Target, the putative nuclease p44 from Actinomycetes: MAEIRENPIERHLLTQCRAHGFLCLKFISPARGGIPDRIVVTSGTHGTVFVEVKRPGEEPDPRQRATHAKMRRFGAEVYVVNSYTAVEHLMQYLSGASNAAQTKQSA

Starting antibody Fv: VH: QVQLVQSGAEVKKPGSSVKVSCKASGGIFGSYYIHWVRQAPGQGLEWIGRIDGDNGKTNYNQKFKGRATITADKSTSTAYMELSSLRSEDTAVYYCARDDHLTYLGMLYWGQGTLVTVSS VL: QIQLTQSPSSLSASVGDRVTITCSASSSLYLIYWYQQKPGKAPKAWIYYTDSLASGVPSRFSGSGSGTDYTLTISSLQPEDFATYYCQQHYSKPYTFGGGTKVEIK

Predicted starting complex, target first:
Amino acid sequence: MAEIRENPIERHLLTQCRAHGFLCLKFISPARGGIPDRIVVTSGTHGTVFVEVKRPGEEPDPRQRATHAKMRRFGAEVYVVNSYTAVEHLMQYLSGASNAAQTKQSA
Amino acid sequence: QVQLVQSGAEVKKPGSSVKVSCKASGGIFGSYYIHWVRQAPGQGLEWIGRIDGDNGKTNYNQKFKGRATITADKSTSTAYMELSSLRSEDTAVYYCARDDHLTYLGMLYWGQGTLVTVSS
Amino acid sequence: QIQLTQSPSSLSASVGDRVTITCSASSSLYLIYWYQQKPGKAPKAWIYYTDSLASGVPSRFSGSGSGTDYTLTISSLQPEDFATYYCQQHYSKPYTFGGGTKVEIK
Repeated sequence: MAEIRENPIERHLLTQCRAHGFLCLKFISPARGGIPDRIVVTSGTHGTVFVEVKRPGEEPDPRQRATHAKMRRFGAEVYVVNSYTAVEHLMQYLSGASNAAQTKQSA
Repeated sequence: QVQLVQSGAEVKKPGSSVKVSCKASGGIFGSYYIHWVRQAPGQGLEWIGRIDGDNGKTNYNQKFKGRATITADKSTSTAYMELSSLRSEDTAVYYCARDDHLTYLGMLYWGQGTLVTVSS
Repeated sequence: QIQLTQSPSSLSASVGDRVTITCSASSSLYLIYWYQQKPGKAPKAWIYYTDSLASGVPSRFSGSGSGTDYTLTISSLQPEDFATYYCQQHYSKPYTFGGGTKVEIK
């Protein structure tokens, strides 16, 4: 029953973060609404980023979009994932600078 | 490099249909919405609709519902907009634009536009 | 069905002038988008989330506003700023644009 209610996108994010060597933590902010529900700690140039996890096909609501905008203005990286494809795209994006660094090492 | 390349200009008669293509490159096609926006000569911008590149779900401006059909081919990273029952007032430049699922920053990347002229 | 009303529809100003363009919504929004379009070209994303400049946009541009009233400001107008500016809402479908403000350099 809990698995029927689980968000498959969140499970996929957790699995993919582990596969890429990223630490995915739950983020809770009781003082502000619209805050992303995950932190992803990377080993690359992106550092620590915020990730809003939605159910399949669900979009961020206007309050969440406004909050994300404020966070980005203060220098935060904020992303939204609502599909397996979005999670995989995010993993590629967060790994890109790390891949470039490894390419420079091999050169 | 993100790039949206549209099909070429078309001249159509009233009552016919037109299908404009928009090939997206750069990134994963399933991570975008593709919007269609038109601009009649000397006029402003008008949203026609969009398609989700991941699951094919569409949303339409009600003004065009029944005449506009937006589709996508994920394997070729190409979106299409077909407008039927053309009238002279459908003469416009038709744009596709990309809206990223990851950030929802709006229509960041635009195609070059496709002029559709409807004349008798 | 949210209408966006831009004012003025056109303006003419000198290089160095401060220019302000307004966008009024028929109902309350959380944020707004701005696009720049030069003749014969596709629109370019200019300001998103009311006040965040798109990549490559000069710092003389700024955006502000809340609720129903939003502005785009050019602090010191330059010749390359000749264009039409459109506001756009992404709050509810159908997504709508303002009627545009054409900025001309004297």

The site spans a target loop carrying Glu59 and Pro60, a helix from Pro62 to Arg73, a strand containing Tyr79 and Val80, and, beyond Asn82, a helix bearing Thr85, Ala86 and His89. Antibody residues are marked HC (heavy chain) or LC (light chain) and numbered sequentially along each chain; unmarked residues belong to the target. All structures and outcomes here are computed predictions, so real binding may differ.

## Candidate 1

How would LC L31Y change the interaction with the target?

It is predicted to strengthen it. In CDR-L1, leucine rests against Arg65 and Ala66, while tyrosine also reaches Pro62, suggesting that a ring covers this helix better. Elsewhere, HC Tyr104 meets Arg65 and LC Lys93 pairs with Glu59, although LC His90 loses a backbone hydrogen bond to Arg65. This candidate becomes the parent sequence.

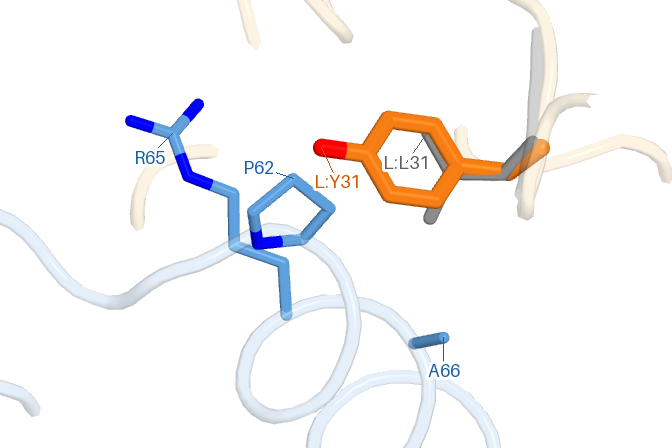
LC L31Y, with the old side chain gray, the new one orange, and target Pro62, Arg65 and Ala66 blue. Only one of the repeated predictions is pictured each time, with dashes for its possible hydrogen bonds; only those that persist from model to model count as bonds in the text.

## Candidate 2

Would HC I28H + HC Y104G make binding worse or better?

Far worse, by prediction. HC Ile28 in CDR-H1 touches His89, while HC Tyr104 in CDR-H3 lies against Glu59, Pro60, Arg65 and Val80 and hydrogen-bonds to Asn82. The candidate cannot be placed reliably on the target, and this pairing alone cannot show which replacement is responsible.

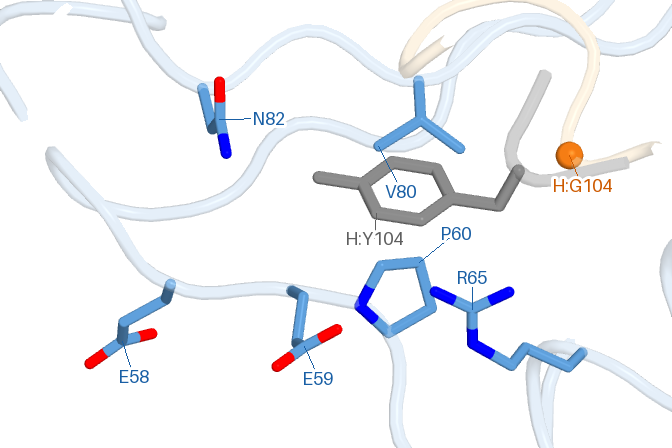
HC Y104G with target Glu59, Pro60, Arg65, Val80 and Asn82.

## Candidate 3

What happens to binding with HC D54R?

Predicted binding decreases. The CDR-H2 aspartate hydrogen-bonds to Thr85. Arginine instead bonds to Asn82 and touches Ser83, and the salt bridge from LC Lys93 to Glu59 disappears. A long, positive side chain may fit poorly here despite finding new partners.

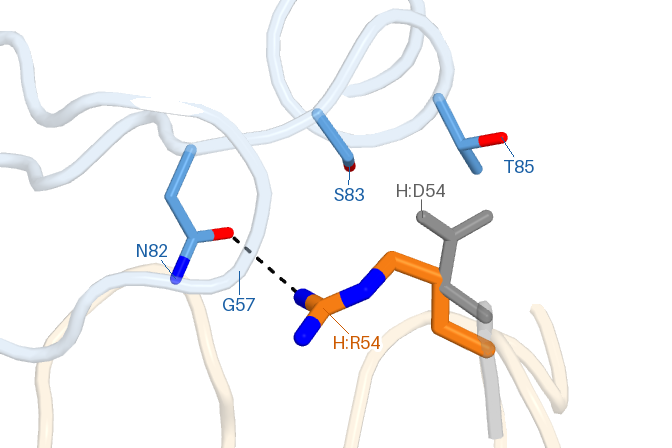
HC D54R with target Gly57, Asn82, Ser83 and Thr85.

## Candidate 4

Does HC L102Y make a better or a worse binder?

A worse one, as modelled. This CDR-H3 leucine nestles against Ala86, His89 and Leu90. Tyrosine keeps the backbone hydrogen bond with Val80 and adds a bond to His89, but loses Ala86 and Leu90. The binding pose shifts, perhaps to accommodate the larger ring.

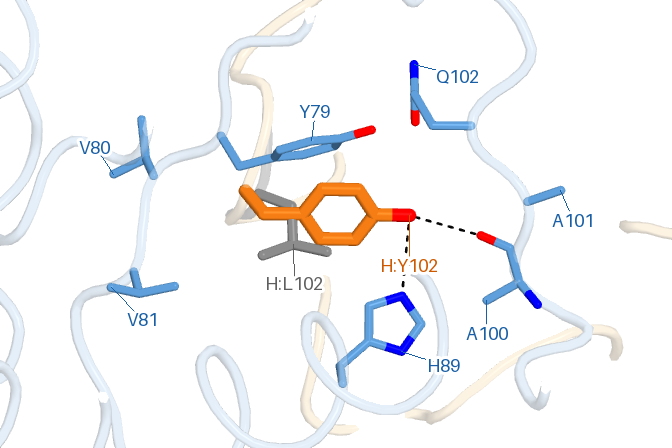
HC L102Y with target Tyr79, Val80, Val81 and His89.

## Candidate 5

Does HC T103D make the association less stable?

Yes, it is expected to become less stable. Both residues make a backbone hydrogen bond from CDR-H3 to Arg72, but aspartate gives up threonine's packing against Tyr79, which HC Leu102 now touches. Nonpolar contact seems more useful here than a negative charge near the arginine.

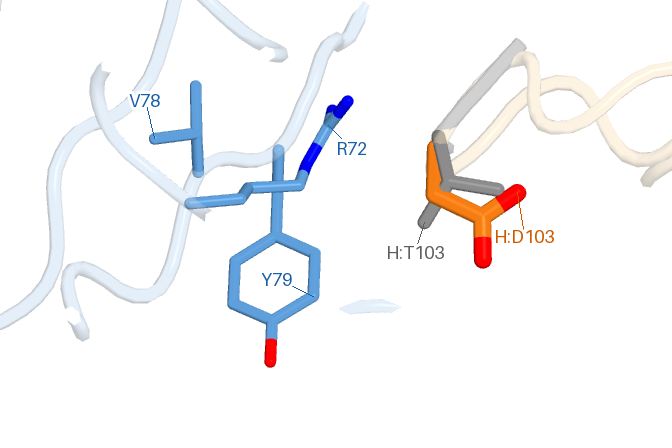
HC T103D with target Arg72, Val78 and Tyr79.

## Candidate 6

Is the HC Y104G variant a poorer binder than the parent sequence?

Yes, it is predicted to be far poorer. Glycine removes the side chain that spans Glu59, Pro60, Arg65 and Val80 and bonds to Asn82, and no dependable binding pose remains. The tyrosine appears to be an anchor whose loss is enough to account for candidate 2.

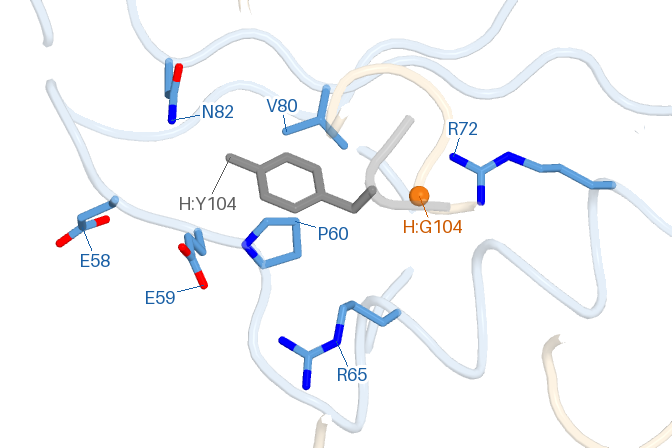
HC Y104G with target Glu59, Pro60, Arg65, Arg72, Val80 and Asn82.

## Candidate 7

How would HC G30A change the interaction?

It likely wouldn't, according to the prediction. Glycine and alanine at this CDR-H1 position both merely graze Thr85. HC Asp54 loses its hydrogen bond to Thr85, which suggests that this bond contributes little.

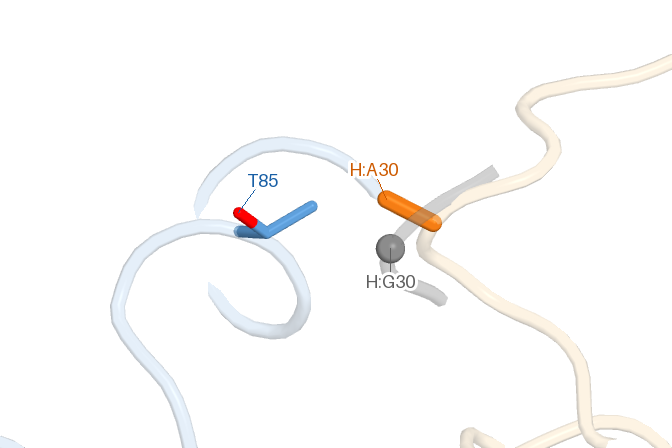
HC G30A with target Thr85.

## Candidate 8

Would LC Y30F make binding worse or better?

Neither, as modelled. Phenylalanine preserves the CDR-L1 tyrosine's contacts with Pro62 and Arg63 and also touches Ala66. The hydroxyl appears dispensable, but with no clear gain, the parent sequence keeps tyrosine.

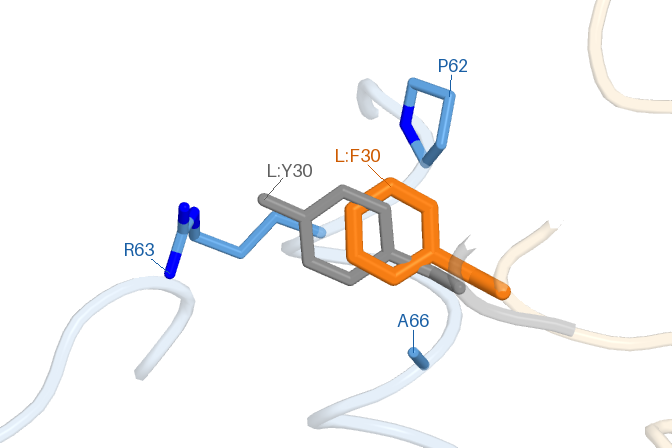
LC Y30F with target Pro62, Arg63 and Ala66.

## Candidate 9

What happens to binding if HC T103M is introduced?

Predicted binding increases. Threonine touches Tyr79 and makes a backbone hydrogen bond to Arg72, whereas methionine packs against both. Its flexible, nonpolar side chain probably suits the aromatic ring and the arginine's hydrocarbon stem. The replacement is carried forward.

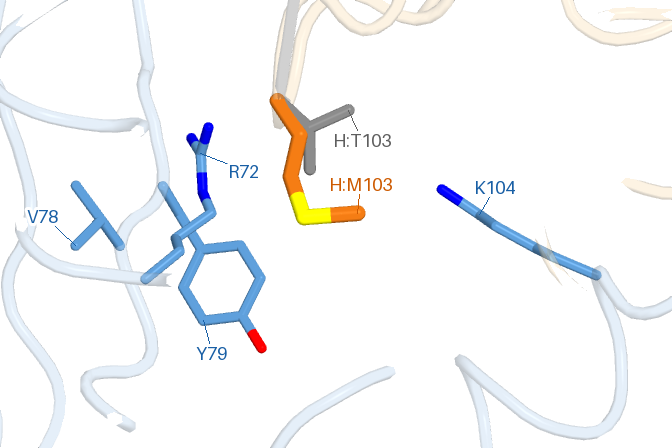
HC T103M with target Arg72, Val78, Tyr79 and Lys104.

## Candidate 10

Does LC Y30G give a better or a worse binder?

A worse binder is expected. Tyrosine covers Pro62, Arg63 and Ala66 in the parent sequence, while glycine makes no lasting contact. The links from LC His90 to Arg65 and LC Lys93 to Glu59 also go, though HC Tyr33 gains a hydrogen bond to Glu59. Since phenylalanine is tolerated, the ring is probably what matters.

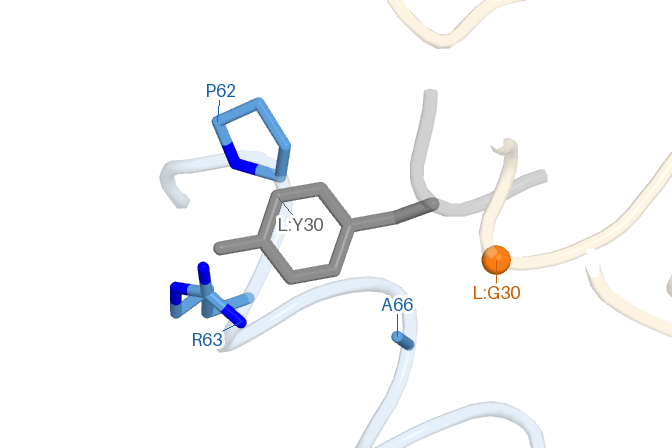
LC Y30G with target Pro62, Arg63 and Ala66.

## Candidate 11

Does HC Y104Q + LC Y30T destabilize the association?

Yes, the modelled association is far less stable. Of HC Tyr104's partners, glutamine retains only Val80. Threonine at LC 30 holds Ala66 but loses Pro62 and Arg63. Lost aromatic packing is a likely cause, though each replacement's share is unknown.

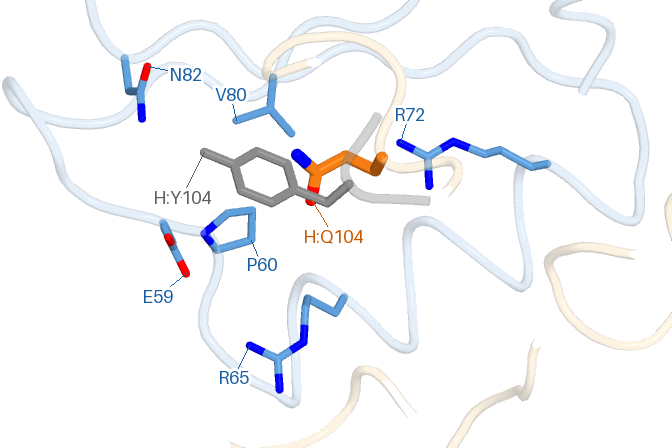
HC Y104Q with target Glu59, Pro60, Arg65, Val80 and Asn82.

## Candidate 12

Is the HC S31L variant a poorer binder than the parent sequence?

No, it is predicted to be better. The CDR-H1 serine touches and hydrogen-bonds to His89; leucine drops the bond but spreads across Thr85, Ala86 and His89. This broader nonpolar contact apparently outweighs HC Leu102 losing His89 and Leu90. The replacement joins the parent sequence.

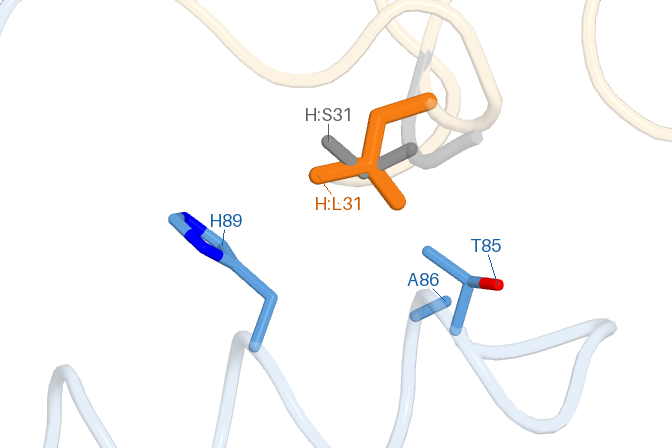
HC S31L with target Thr85, Ala86 and His89.

## Candidate 13

How would LC D51W affect the interaction?

It is expected to leave it about the same. The CDR-L2 aspartate lies against Arg73 and forms a salt bridge with it. Tryptophan keeps only the packing, its broad ring perhaps making up for the lost charge pair. Aspartate stays.

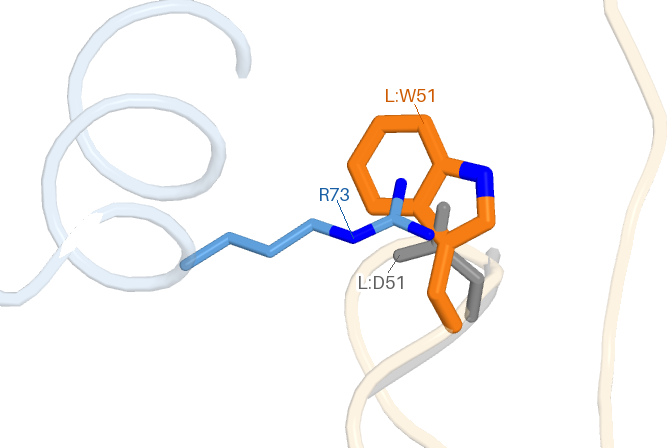
LC D51W with target Arg73.

## Candidate 14

Would HC D54F + HC Y109H make binding worse or better?

Far worse, in the prediction. HC Asp54 now only brushes Ser83 and Thr85, and phenylalanine settles against Ser83. HC 109 in CDR-H3 has no consistent target contact as either residue. These contacts explain neither the large drop nor which replacement causes it.

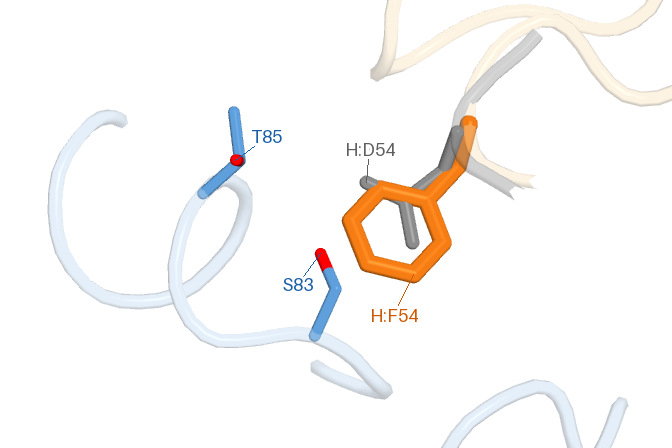
HC D54F with target Ser83 and Thr85.

## Candidate 15

What happens to binding with HC L31V?

Computed binding decreases. Valine touches Thr85, Ala86 and His89 just as leucine does, so the partners alone give no explanation. Its shorter, beta-branched side chain may fit the helix less snugly.

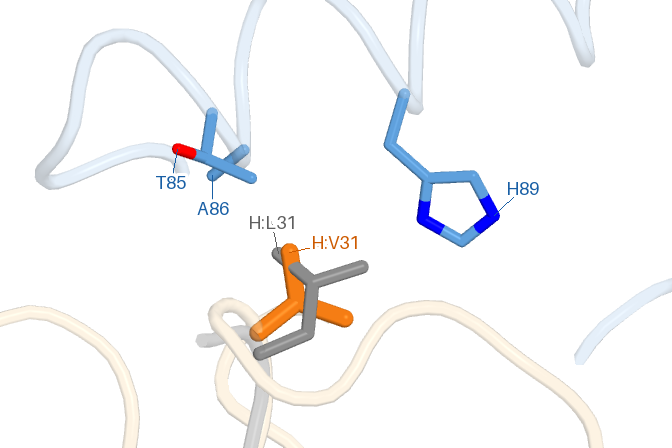
HC L31V with target Thr85, Ala86 and His89.

## Candidate 16

Does HC H101T + LC H90D make a better or a worse binder?

A better one, by prediction. In CDR-L3, aspartate turns histidine's hydrogen bond with Arg65 into a salt bridge. In CDR-H3, threonine gives up histidine's bond to Asn82 and only skims Val80 and Asn82. HC Leu102 gains contact with Tyr79, while HC Tyr33 stops packing against Glu59. The new charge pair plausibly helps, but neither replacement is tested alone. Both are carried forward.

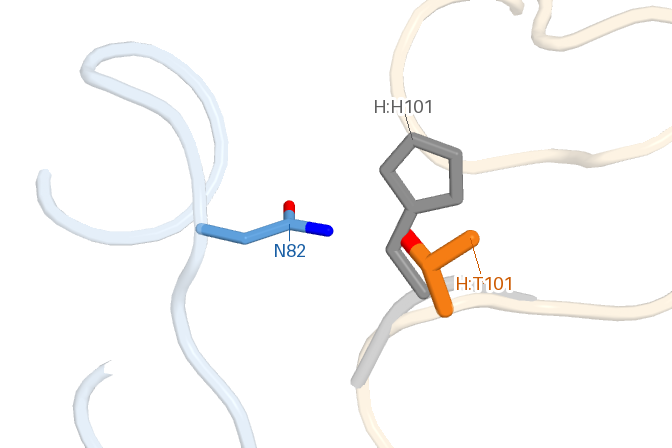
HC H101T with target Asn82.

## Candidate 17

Does HC I28T + LC Y31F make the association less stable?

No, predicted stability is about the same. Threonine trades isoleucine's packing against His89 for glancing contact with Thr85 and His89. Phenylalanine keeps tyrosine's hold on Pro62, Arg65 and Ala66, consistent with the ring mattering more than the hydroxyl. Neither replacement is kept.

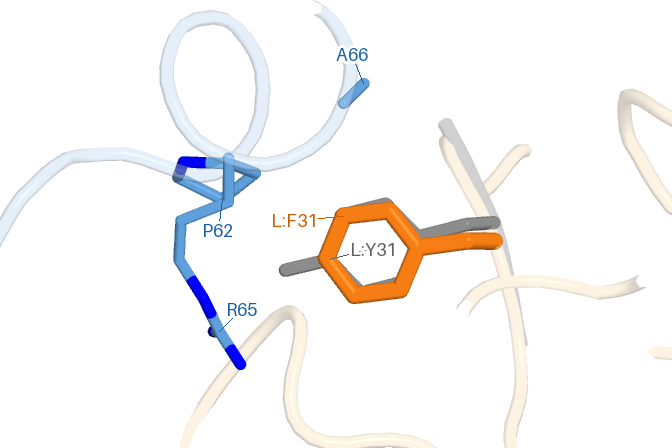
LC Y31F with target Pro62, Arg65 and Ala66.

## Candidate 18

Is the HC R50M + HC D52P variant a poorer binder than the parent sequence?

Yes, it is modelled as poorer. HC Arg50 in CDR-H2 forms a salt bridge with Glu59, albeit near the positive Arg65, while methionine hardly reaches Glu59. Packing against Glu59 also passes from HC Tyr104 to HC Tyr33. Neither residue at HC 52 holds a target contact. The lost bridge may be responsible, but proline could also distort the loop.

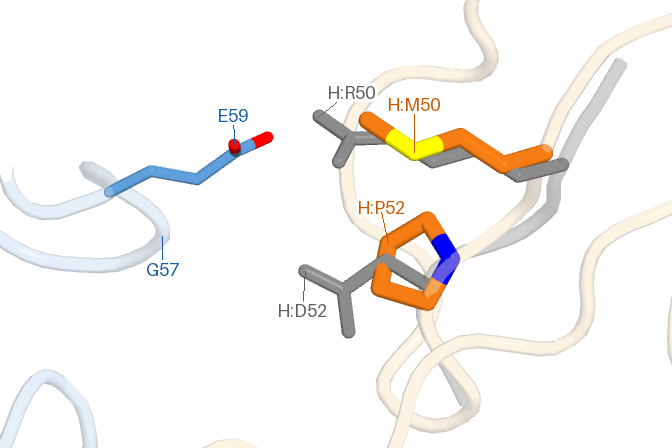
HC R50M + HC D52P with target Gly57 and Glu59.

## The resulting design

Candidate 16 is the best overall, combining LC L31Y + LC H90D + HC S31L + HC H101T + HC T103M. It is predicted to bind far better than the starting design, with a confidently modelled interface.

Its sequence: VH: QVQLVQSGAEVKKPGSSVKVSCKASGGIFGLYYIHWVRQAPGQGLEWIGRIDGDNGKTNYNQKFKGRATITADKSTSTAYMELSSLRSEDTAVYYCARDDTLMYLGMLYWGQGTLVTVSS VL: QIQLTQSPSSLSASVGDRVTITCSASSSLYYIYWYQQKPGKAPKAWIYYTDSLASGVPSRFSGSGSGTDYTLTISSLQPEDFATYYCQQDYSKPYTFGGGTKVEIK

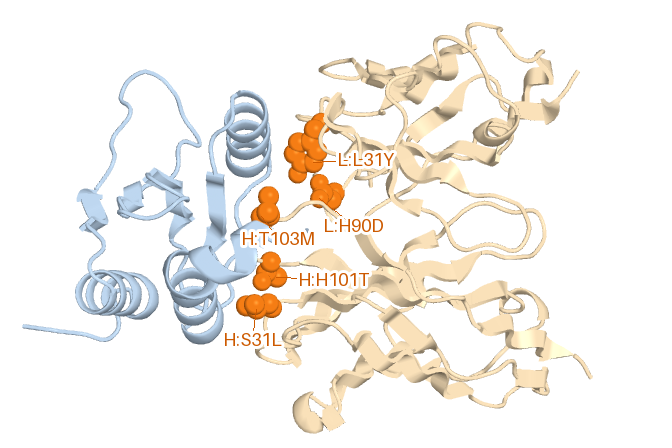
The whole final complex, with the target pale blue, the binder pale orange and side chains that differ from the start as orange spheres.

## What this target wants

The predictions favor an interface anchored by CDR-H3. HC Tyr104 spans the surface from Glu59 to Asn82, HC Met103 lays a long nonpolar side chain against Arg72 and Tyr79, and HC Leu102 pairs its backbone with Val80. On the helices, they favor aromatic rings at LC 30 and LC 31 around Pro62, and leucine at HC 31 against Thr85, Ala86 and His89.

Complementary charges accompany this packing, with HC Arg50 facing Glu59 and LC Asp90 facing Arg65, although the evidence for each comes from paired replacements. The salt bridge from LC Asp51 to Arg73 appears replaceable by tryptophan packing.

Above all, the predictions argue against removing the ring at HC 104. They also disfavor glycine at LC 30, valine at HC 31, tyrosine at HC 102, aspartate at HC 103, and arginine, or possibly any bulky residue, at HC 54.